Mutating a nanobody against a bacterial corrinoid adenosyltransferase

The binder covers a largely helical surface of this bacterial corrinoid adenosyltransferase, where acidic and basic side chains lie alongside a loop bearing leucine, proline and phenylalanine. All structures here are computed, and each effect reflects how a model rates the predicted interface, with nothing measured.

Target sequence: MPISTKKGDKGYTGLLGGRRVPKYHLKPETYGTLDELNSFIGMARATSKDKKVRKILFHIQNHLFIIGSELALSGGERDLLKGEITQKEVGWLNRLSSDFEKLLELTPGFVIYGETQISSLLDVARAVTRRVERLVAKLRSQKMLSNLKILEYLNRLSDVLYLLARYEEKKAHVKPKHPSYSKV

Starting nanobody: QVKLEESGGGLVQAGGSLRLSCAASERLYGISGMAWFRQAPGAEREFVAVIFWSSGRPYYADSVKGRFTISRDNAKVTVYLQMNNLKREDTAVYFCAVASNYSNLTGPGPYDYWGQGTQVTVSS

The two are predicted to dock like this:
């Protein structure tokens, strides 16, 4: 897959301090991070014993494939897309978030991850989702993103993964731990 | 463009009550929670209360537990803060905020939208 295109004028972009970096570094970094995310979600799906969670994660993996296809193409090649993320997919994540929040007794503080293997994998996937979101936001700032629903999807996805992690802990009858630096 | 509008601040005597409200200018989707923070002169902004958006479950800073009540109206995308038995140390600018994730709702990080703040002054 080509790293640079004719559409990247001079192949560089500006950064803090006036330095410019090649635009093509951002795209392959984004693709690789998206692939990493899909792999961790796959590990979580393979680890989960909950049929509903496994089905949700597989559906998310299909959406990530669509996102990867959208990110790989320049604006002039968008008619080669086999699908795109729309409000339908974002709405599905919103509905999941609402449903799981109502099932859970969430606390507002930081969570120390690690109480179960499945919840730990979901928390890793959540962290990687946030890294992909930052990379895609940077693509947007450089006018390299045509579908803003991808950013909305990634933002909602991190919430869904958080809730699924807490849900798996609830099913395992464990509670999340919180940082002890506020013991006074 | 989303805008949060706080109202209900003012001057009140110690022991008195105020009710703050905060409305979003347009419908928001994917809200994880809405919260109130406050900032006294010369201090850092501190957490006051949060309400989980879907469940309506509230959480409070220890300093306001039992005196303050947070509530919301989902349809109006509006959050309220009923402040009773106000003390001089409650004097601050009160900010409304909307969170788009669950990471740490007692800190400012998850809050994407902030109001301009409303002054609450508690006199002796």
């Amino acid at each position: 897959m080509p790293i640079s295109t004719k559409k990247g004028d001079k192949g560089y972009t500006g950064l803090l301090g006036g330095r410019r970096v090649p635009k093509y570094h951002l795209k392959p970094e984004t693709y690789g991070t998206l692939d990493e995310l899909n792999s961790f979600i796959g590990m979580a799906r393979a680890t989960s014993k909950d049929k509903k969670v496994r089905k949700i994660l597989f559906h998310i993996q299909n959406h990530l494939f669509i996102i990867g296809s959208e990110l790989a193409l320049s604006g002039g090649e968008r008619d080669l897309l086999k699908g795109e993320i729309t409000q339908k997919e974002v709405g599905w994540l919103n509905r999941l978030s609402s449903d799981f929040e109502k099932l859970l007794e969430l606390t507002p503080g930081f969570v120390i991850y690690g109480e179960t293997q499945i919840s730990s994998l979901l928390d890793v996937a959540r962290a990687v989702t946030r890294r992909v979101e930052r990379l895609v936001a940077k693509l947007r700032s450089q006018k390299m993103l045509s579908n803003l629903k991808i950013l909305e999807y990634l933002n909602r996805l991190s919430d869904v993964l958080y809730l699924l992690a807490r849900y798996e802990e609830k099913k395992a009858h464990v509670k999340p731990k919180h940082p002890s630096y506020s013991k006074v | 463009q989303v805008k949060l509008e706080e109202s209900g601040g003012g001057l009140v005597q110690a022991g008195g009550s105020l009710r703050l409200s905060c409305a979003a200018s347009e419908r928001l989707y994917g809200i994880s929670g809405m919260a109130w923070f406050r900032q006294a002169p010369g201090a850092e902004r501190e957490f006051v209360a949060v309400i989980f958006w879907s469940s309506g479950r509230p959480y409070y800073a220890d300093s306001v537990k039992g005196r303050f009540t947070i509530s919301r109206d989902n349809a109006k995308v509006t959050v309220y803060l009923q402040m009773n038995n106000l003390k001089r140390e409650d004097t601050a600018v009160y900010f409304c905020a909307v969170a788009s994730n669950y990471s740490n709702l007692t800190g400012p990080g998850p809050y994407d939208y902030w109001g301009q703040g409303t002054q609450v002054t508690v006199s002796s």

Residues are numbered sequentially along each chain, without an antibody numbering scheme. Each step mutates the best design so far, called the parent, and is compared with it.

Step 1. Binder V50, in CDR2, rests against P108 in the target's loop. What follows from changing V to D at position 50? Result: the variant is far less likely to bind, by the model, and cannot be placed on the target with confidence. A proline ring offers a nonpolar surface that suits valine, whereas a charged aspartate would probably lose water there without finding a partner. The starting design remains the parent.

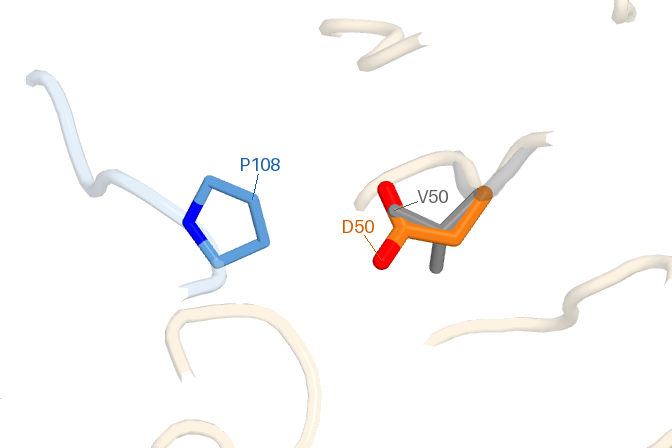
V to D at binder position 50 is shown with target P108, with the old side chain gray, the new one orange and target residues blue. Throughout, dashed lines are the polar contacts of just the one model drawn; the discussion ignores those that don't recur across predictions.

Step 2. In CDR2, binder F52 lies against target L106, T107 and P108. Binder S54 touches target E101 and K102, bonding to E101 through its backbone, and binder R57 leans on target E105. How does the design fare with F to V at position 52, S to K at position 54 and R to E at position 57? Result: the combination is predicted to be severely damaging, yields no reliable complex and is dropped. Valine shrinks a hydrophobic contact, and the new lysine and glutamate may each meet a like charge, but the blame cannot be assigned to any one mutation.

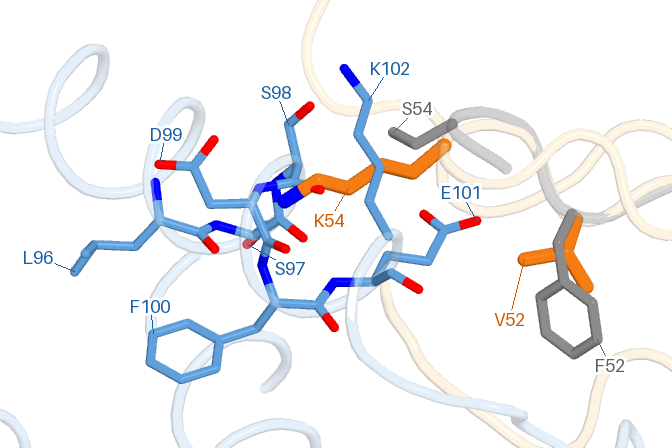
S to K at binder position 54 and F to V at position 52 are shown with target residues L96 through K102.

Step 3. Binder P108, in CDR3, has no consistent contact with the target. Does P to G at position 108 matter? Result: the mutation is predicted to be advantageous, and the variant becomes the parent. The glycine also stays clear of the target. Elsewhere, binder R57 gains a hydrogen bond to the backbone of target L106, while binder S103 loses one to target R126. Removing proline's constraint may let CDR3 settle differently, though the contacts offer no clear explanation.

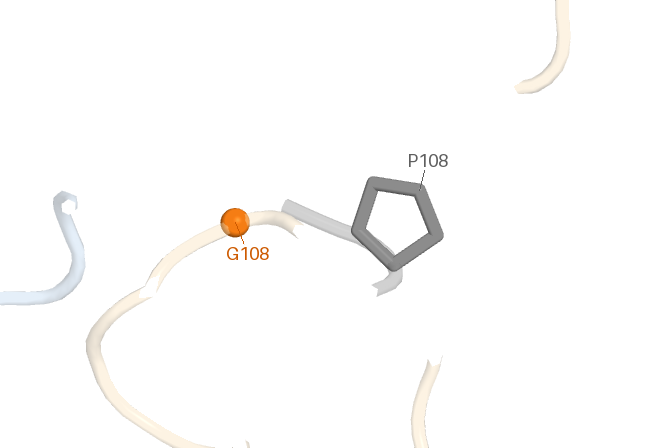
P to G at binder position 108 is shown, with no target residue near enough to draw.

Step 4. The neighboring binder residue, G107, only grazes target Y181. What does G to R at position 107 do? Result: by the model, this design is more likely to bind, so it takes over as parent. The arginine lies against target P108, binder V50 regains its contact with that proline, and binder T106 meets target G109. The long nonpolar stem of arginine plausibly helps enclose the proline, which glycine has no side chain to do.

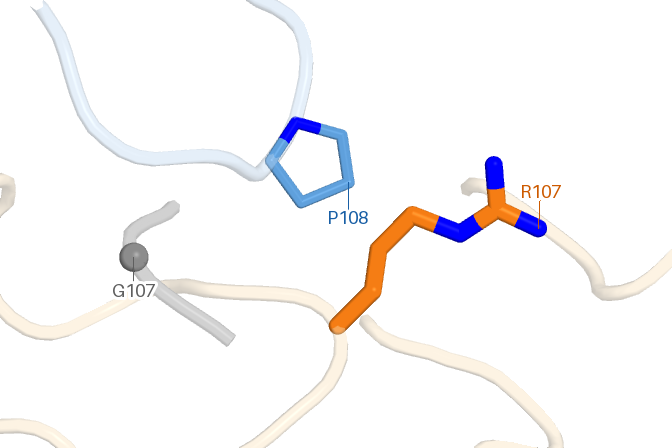
G to R at binder position 107 is shown with target P108.

Step 5. Binder F52 now spans target E101, L106, T107 and P108. How does another ring compare, with F to H at position 52? Result: the swap is predicted to be damaging, and phenylalanine stays. Histidine touches and hydrogen bonds to target E101 but gives up the loop contacts. Binder R107 also leaves target P108, although binder Y59 gains a bond to the backbone of target L106. The added polar contacts apparently do not repay the lost hydrophobic cover.

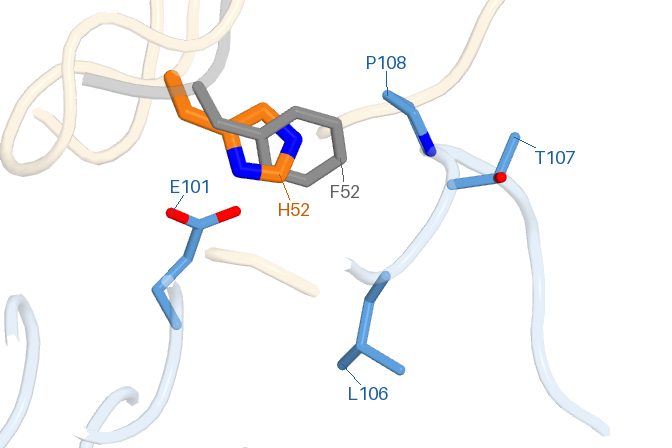
F to H at binder position 52 is shown with target E101, L106, T107 and P108.

Step 6. Binder L105, in CDR3, forms a backbone-to-backbone hydrogen bond with target G109. What happens with L to G at position 105? Result: the model finds binding much less likely and gives no trustworthy placement, so the parent is unchanged. Glycine could make the same bond in principle. Leucine may therefore be needed to hold the loop in a shape that presents its backbone to the target.

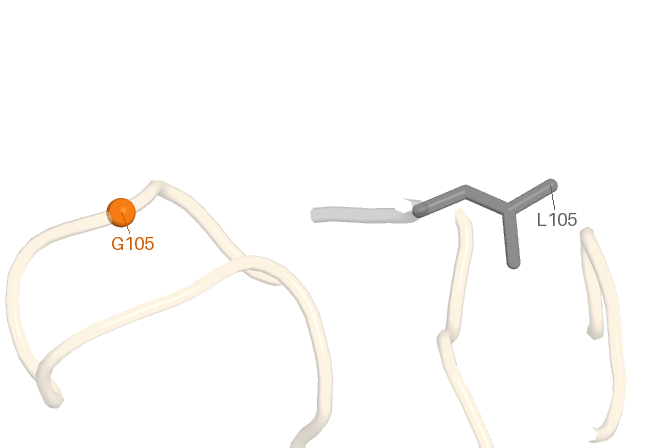
L to G at binder position 105 is shown, with no target residue within drawing range.

Step 7. Binder R57 lies along target E105. What is the effect of R to N at position 57? Result: the mutation is predicted to be tolerated, with no clear gain, and the parent keeps its arginine. The shorter asparagine only brushes target E101. This suggests that neither the positive charge nor the contact with target E105 is essential in this parent.

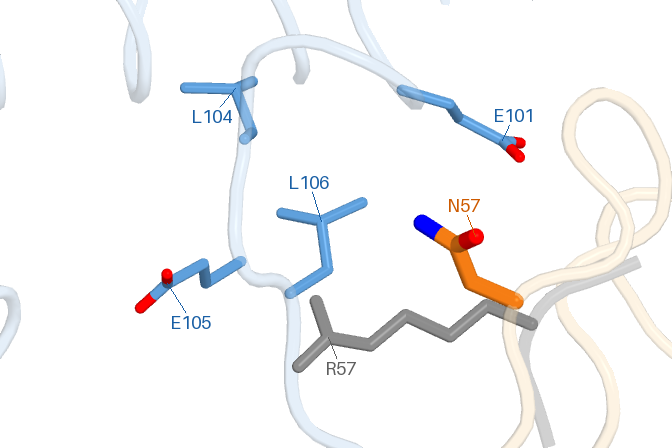
R to N at binder position 57 is shown with target E101, L104, E105 and L106.

Step 8. In CDR1, binder S32 hydrogen bonds to target D159. How does S to D at position 32 turn out? Result: a heavily damaging effect is predicted, with no dependable binding geometry, and serine is retained. The likely cause is that a hydrogen bond donor gives way to a negative charge facing the negative charge of target D159.

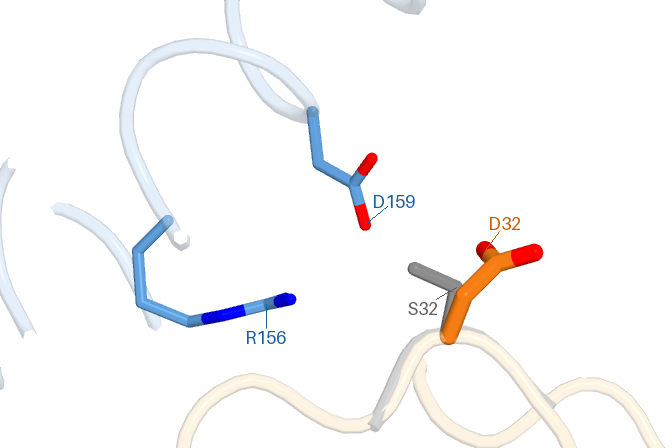
S to D at binder position 32 is shown with target R156 and D159.

Step 9. Binder N101, in CDR3, hydrogen bonds to target R130 and S158 and also rests on R130. What comes of N to H at position 101? Result: the variant is about as likely to bind as the parent, by the model, and is not carried forward. Histidine keeps both kinds of contact with target R130 and trades the bond to S158 for bonds to target E133 and N155. Either side chain can donate and accept hydrogen bonds, which may be why this polar patch accommodates both.

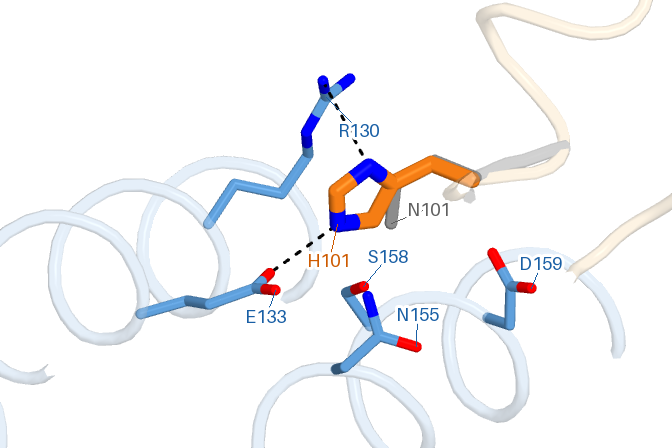
N to H at binder position 101 is shown with target R130, E133, N155, S158 and D159.

Step 10. Binder G30 skims target N155 and R156, binder S32 bonds to target D159, and binder N104 just reaches target R130. What is the joint effect of G to Y at position 30, S to N at position 32 and N to W at position 104? Result: together they are predicted to be damaging, and none is kept. The tyrosine bonds to target E152 and lies against E152 and R156, the asparagine bonds to target R156 and D159, and the tryptophan hardly meets target F110 and R130. Binder Y59 gains a bond to the backbone of target L106, but binder S100 loses its backbone bond to target N155 and binder N101 lets go of target R130. The added bulk may displace CDR3, though no single mutation can be held responsible.

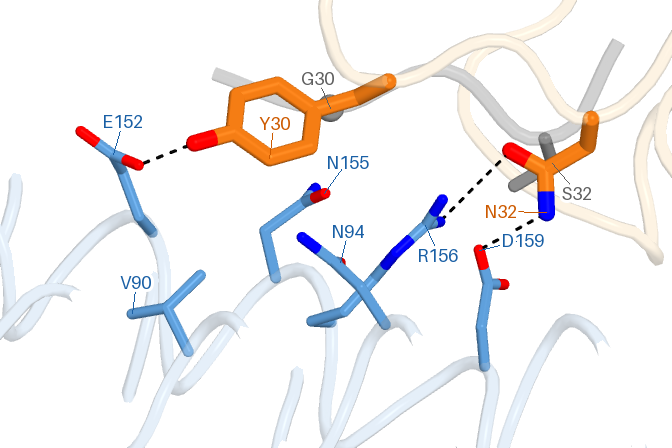
G to Y at binder position 30 and S to N at position 32 are shown with target residues including E152, N155, R156 and D159.

Step 11. Binder S32 still bonds to target D159. What about S to R at position 32? Result: the model predicts that arginine is tolerated but no better, so the parent stands. Arginine presses against target D159 and forms a salt bridge with it, yet sits close to the like charge of target R156. As in step 10, binder Y59 gains its bond while binder S100 and N101 lose their holds on target N155 and R130. The gains and costs seem to cancel.

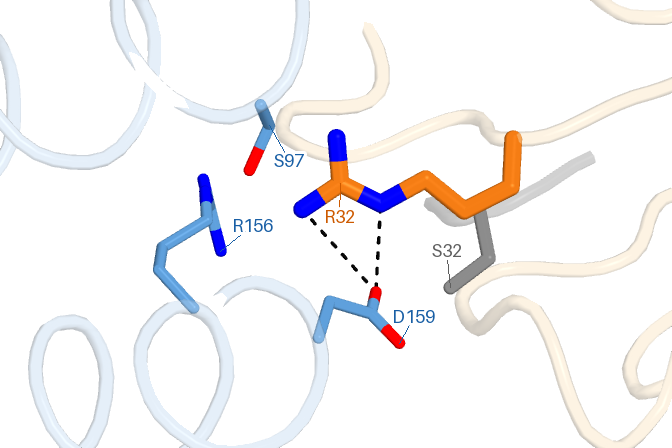
S to R at binder position 32 is shown with target S97, R156 and D159.

Step 12. Binder Y102, in CDR3, touches target E101, L106, D159, Y162 and L163. It hydrogen bonds to target E101 and, through its backbone, to D159. Where does Y to M at position 102 lead? Result: the variant is more likely to bind, by the model, and becomes the parent. Methionine keeps the backbone bond and lies against target D159 and Y162, dropping the other contacts. Binder F52 leaves target T107, but in CDR1 binder Y29 now touches and bonds to target E133, and the backbone of binder I31 bonds to target R156. A slimmer, flexible side chain may allow CDR1 to seat more closely.

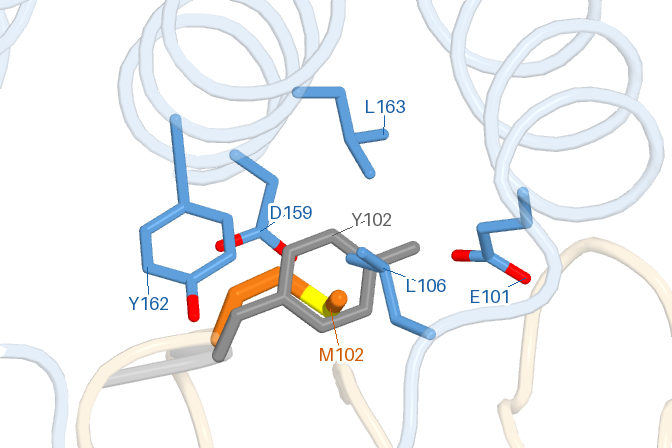
Y to M at binder position 102 is shown with target E101, L106, D159, Y162 and L163.

Step 13. Binder G33, in CDR1, makes no lasting contact with the target. What does adding a methyl group do, with G to A at position 33? Result: the mutation is predicted to be very damaging and is discarded. Alanine makes no steady contact either, but the interface shifts. Binder M102 picks up target E101 and L163, and binder N104 meets target F110. Meanwhile binder M102 loses its backbone bond to target D159, binder S103 its bond to target R130, and binder Y29 its packing on target E133. The effect is probably indirect, with glycine providing room or a backbone shape that the loops need.

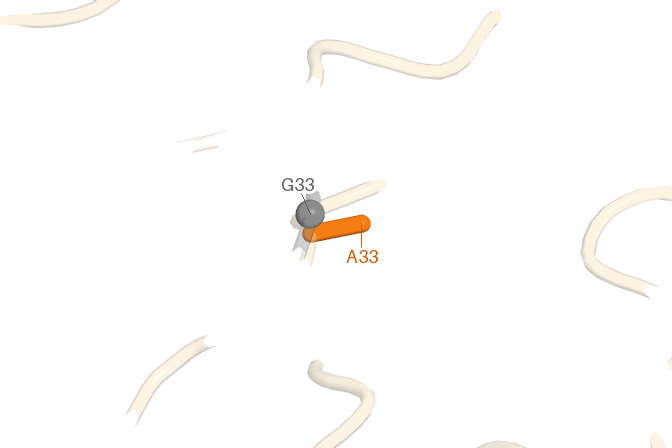
G to A at binder position 33 is shown, with no target residue close enough to appear.

Step 14. In CDR3, the backbone of binder S100 bonds to target N155, binder N104 lightly touches target R130, and binder G109 has no regular target contact. What results from S to L at position 100, N to E at position 104 and G to P at position 109? Result: the set is predicted to be advantageous, and all of it passes into the new parent. Leucine preserves the backbone bond, glutamate forms a salt bridge with target R130, and proline grazes target F110. Binder R57 gains a salt bridge with target E101, binder M102 reaches target L163 and binder S103 meets target Y162, while binder S55 loses its backbone bond to target E101. Charge pairing and a stiffer loop are plausible contributors, but their shares cannot be separated.

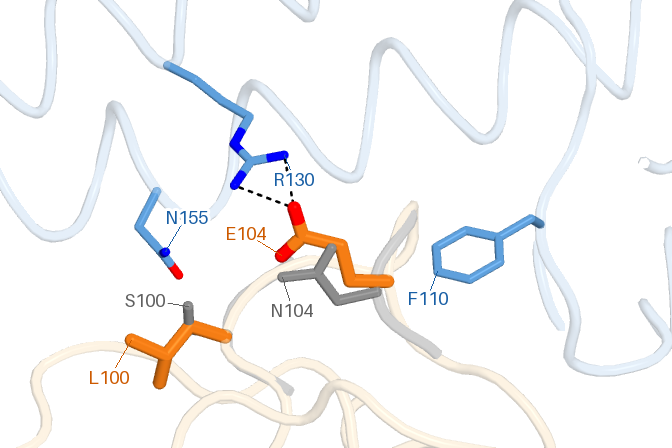
S to L at binder position 100 and N to E at position 104 are shown with target F110, R130 and N155.

Step 15. Binder F52 now rests on target E101, L106 and P108. How does the design respond to F to A at position 52? Result: it is far less likely to bind, by the model, and the parent is retained. Alanine scarcely reaches target E101. Binder Y59 closes in on target L106 and binder M102 on target E101, but binder R57 loses its salt bridge and its bond to target L106, and binder S54 loses a backbone bond to target S98. Together with step 5, this suggests that a large nonpolar ring seats CDR2 against the target's loop.

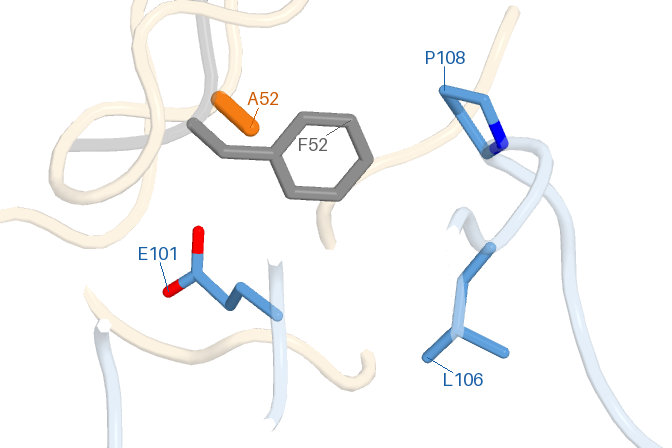
F to A at binder position 52 is shown with target E101, L106 and P108.

Step 16. Binder Y29 hydrogen bonds to target E133 and lies across target E133, L151, E152 and N155. What changes with Y to H at position 29? Result: the mutation is predicted to be damaging, so tyrosine stays. Histidine retains only a faint contact with target E152. The backbone bond to target R156 moves from binder I31 to G30, and at target E101 a backbone bond from binder S55 replaces the salt bridge from binder R57. Histidine is probably too short to cover this patch and reach target E133.

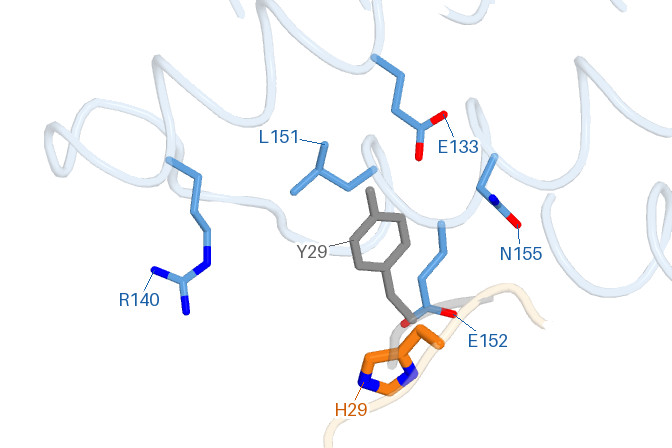
Y to H at binder position 29 is shown with target E133, R140, L151, E152 and N155.

The best design overall comes from step 14. It carries S to L at position 100, Y to M at position 102, N to E at position 104, G to R at position 107, P to G at position 108 and G to P at position 109, all in CDR3. By the model, it is far more likely to bind than the starting nanobody, and its interface is predicted with confidence.

Final sequence: QVKLEESGGGLVQAGGSLRLSCAASERLYGISGMAWFRQAPGAEREFVAVIFWSSGRPYYADSVKGRFTISRDNAKVTVYLQMNNLKREDTAVYFCAVALNMSELTRGPPYDYWGQGTQVTVSS

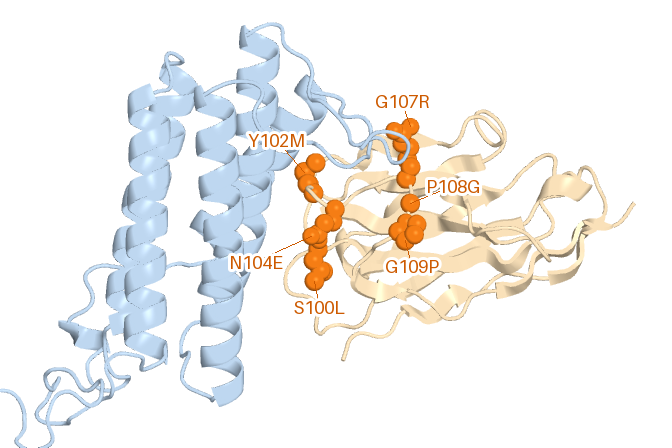
The whole final complex is shown with the target pale blue, the binder pale orange and the side chains that differ from the start as orange spheres.

The predictions favor a binder that covers the target's loop around L106 and P108 with nonpolar surface, supplied by binder V50, F52 and the stem of R107. On the helices, they favor tyrosine at binder position 29 reaching target E133, a hydrogen bond donor at position 32 facing target D159, and flexible methionine at position 102 against target Y162. Target R130 takes a polar partner at binder position 101, and a glutamate at position 104 suits it, although that mutation is only tested alongside others. Binder G33 and L105 appear to support loop shape and are best kept, while position 57 accepts asparagine as well as arginine in the parent tested. The changes to avoid, by the model, are aspartate at binder position 32 or 50, a smaller or more polar side chain at 52, histidine at 29, alanine at 33 and glycine at 105.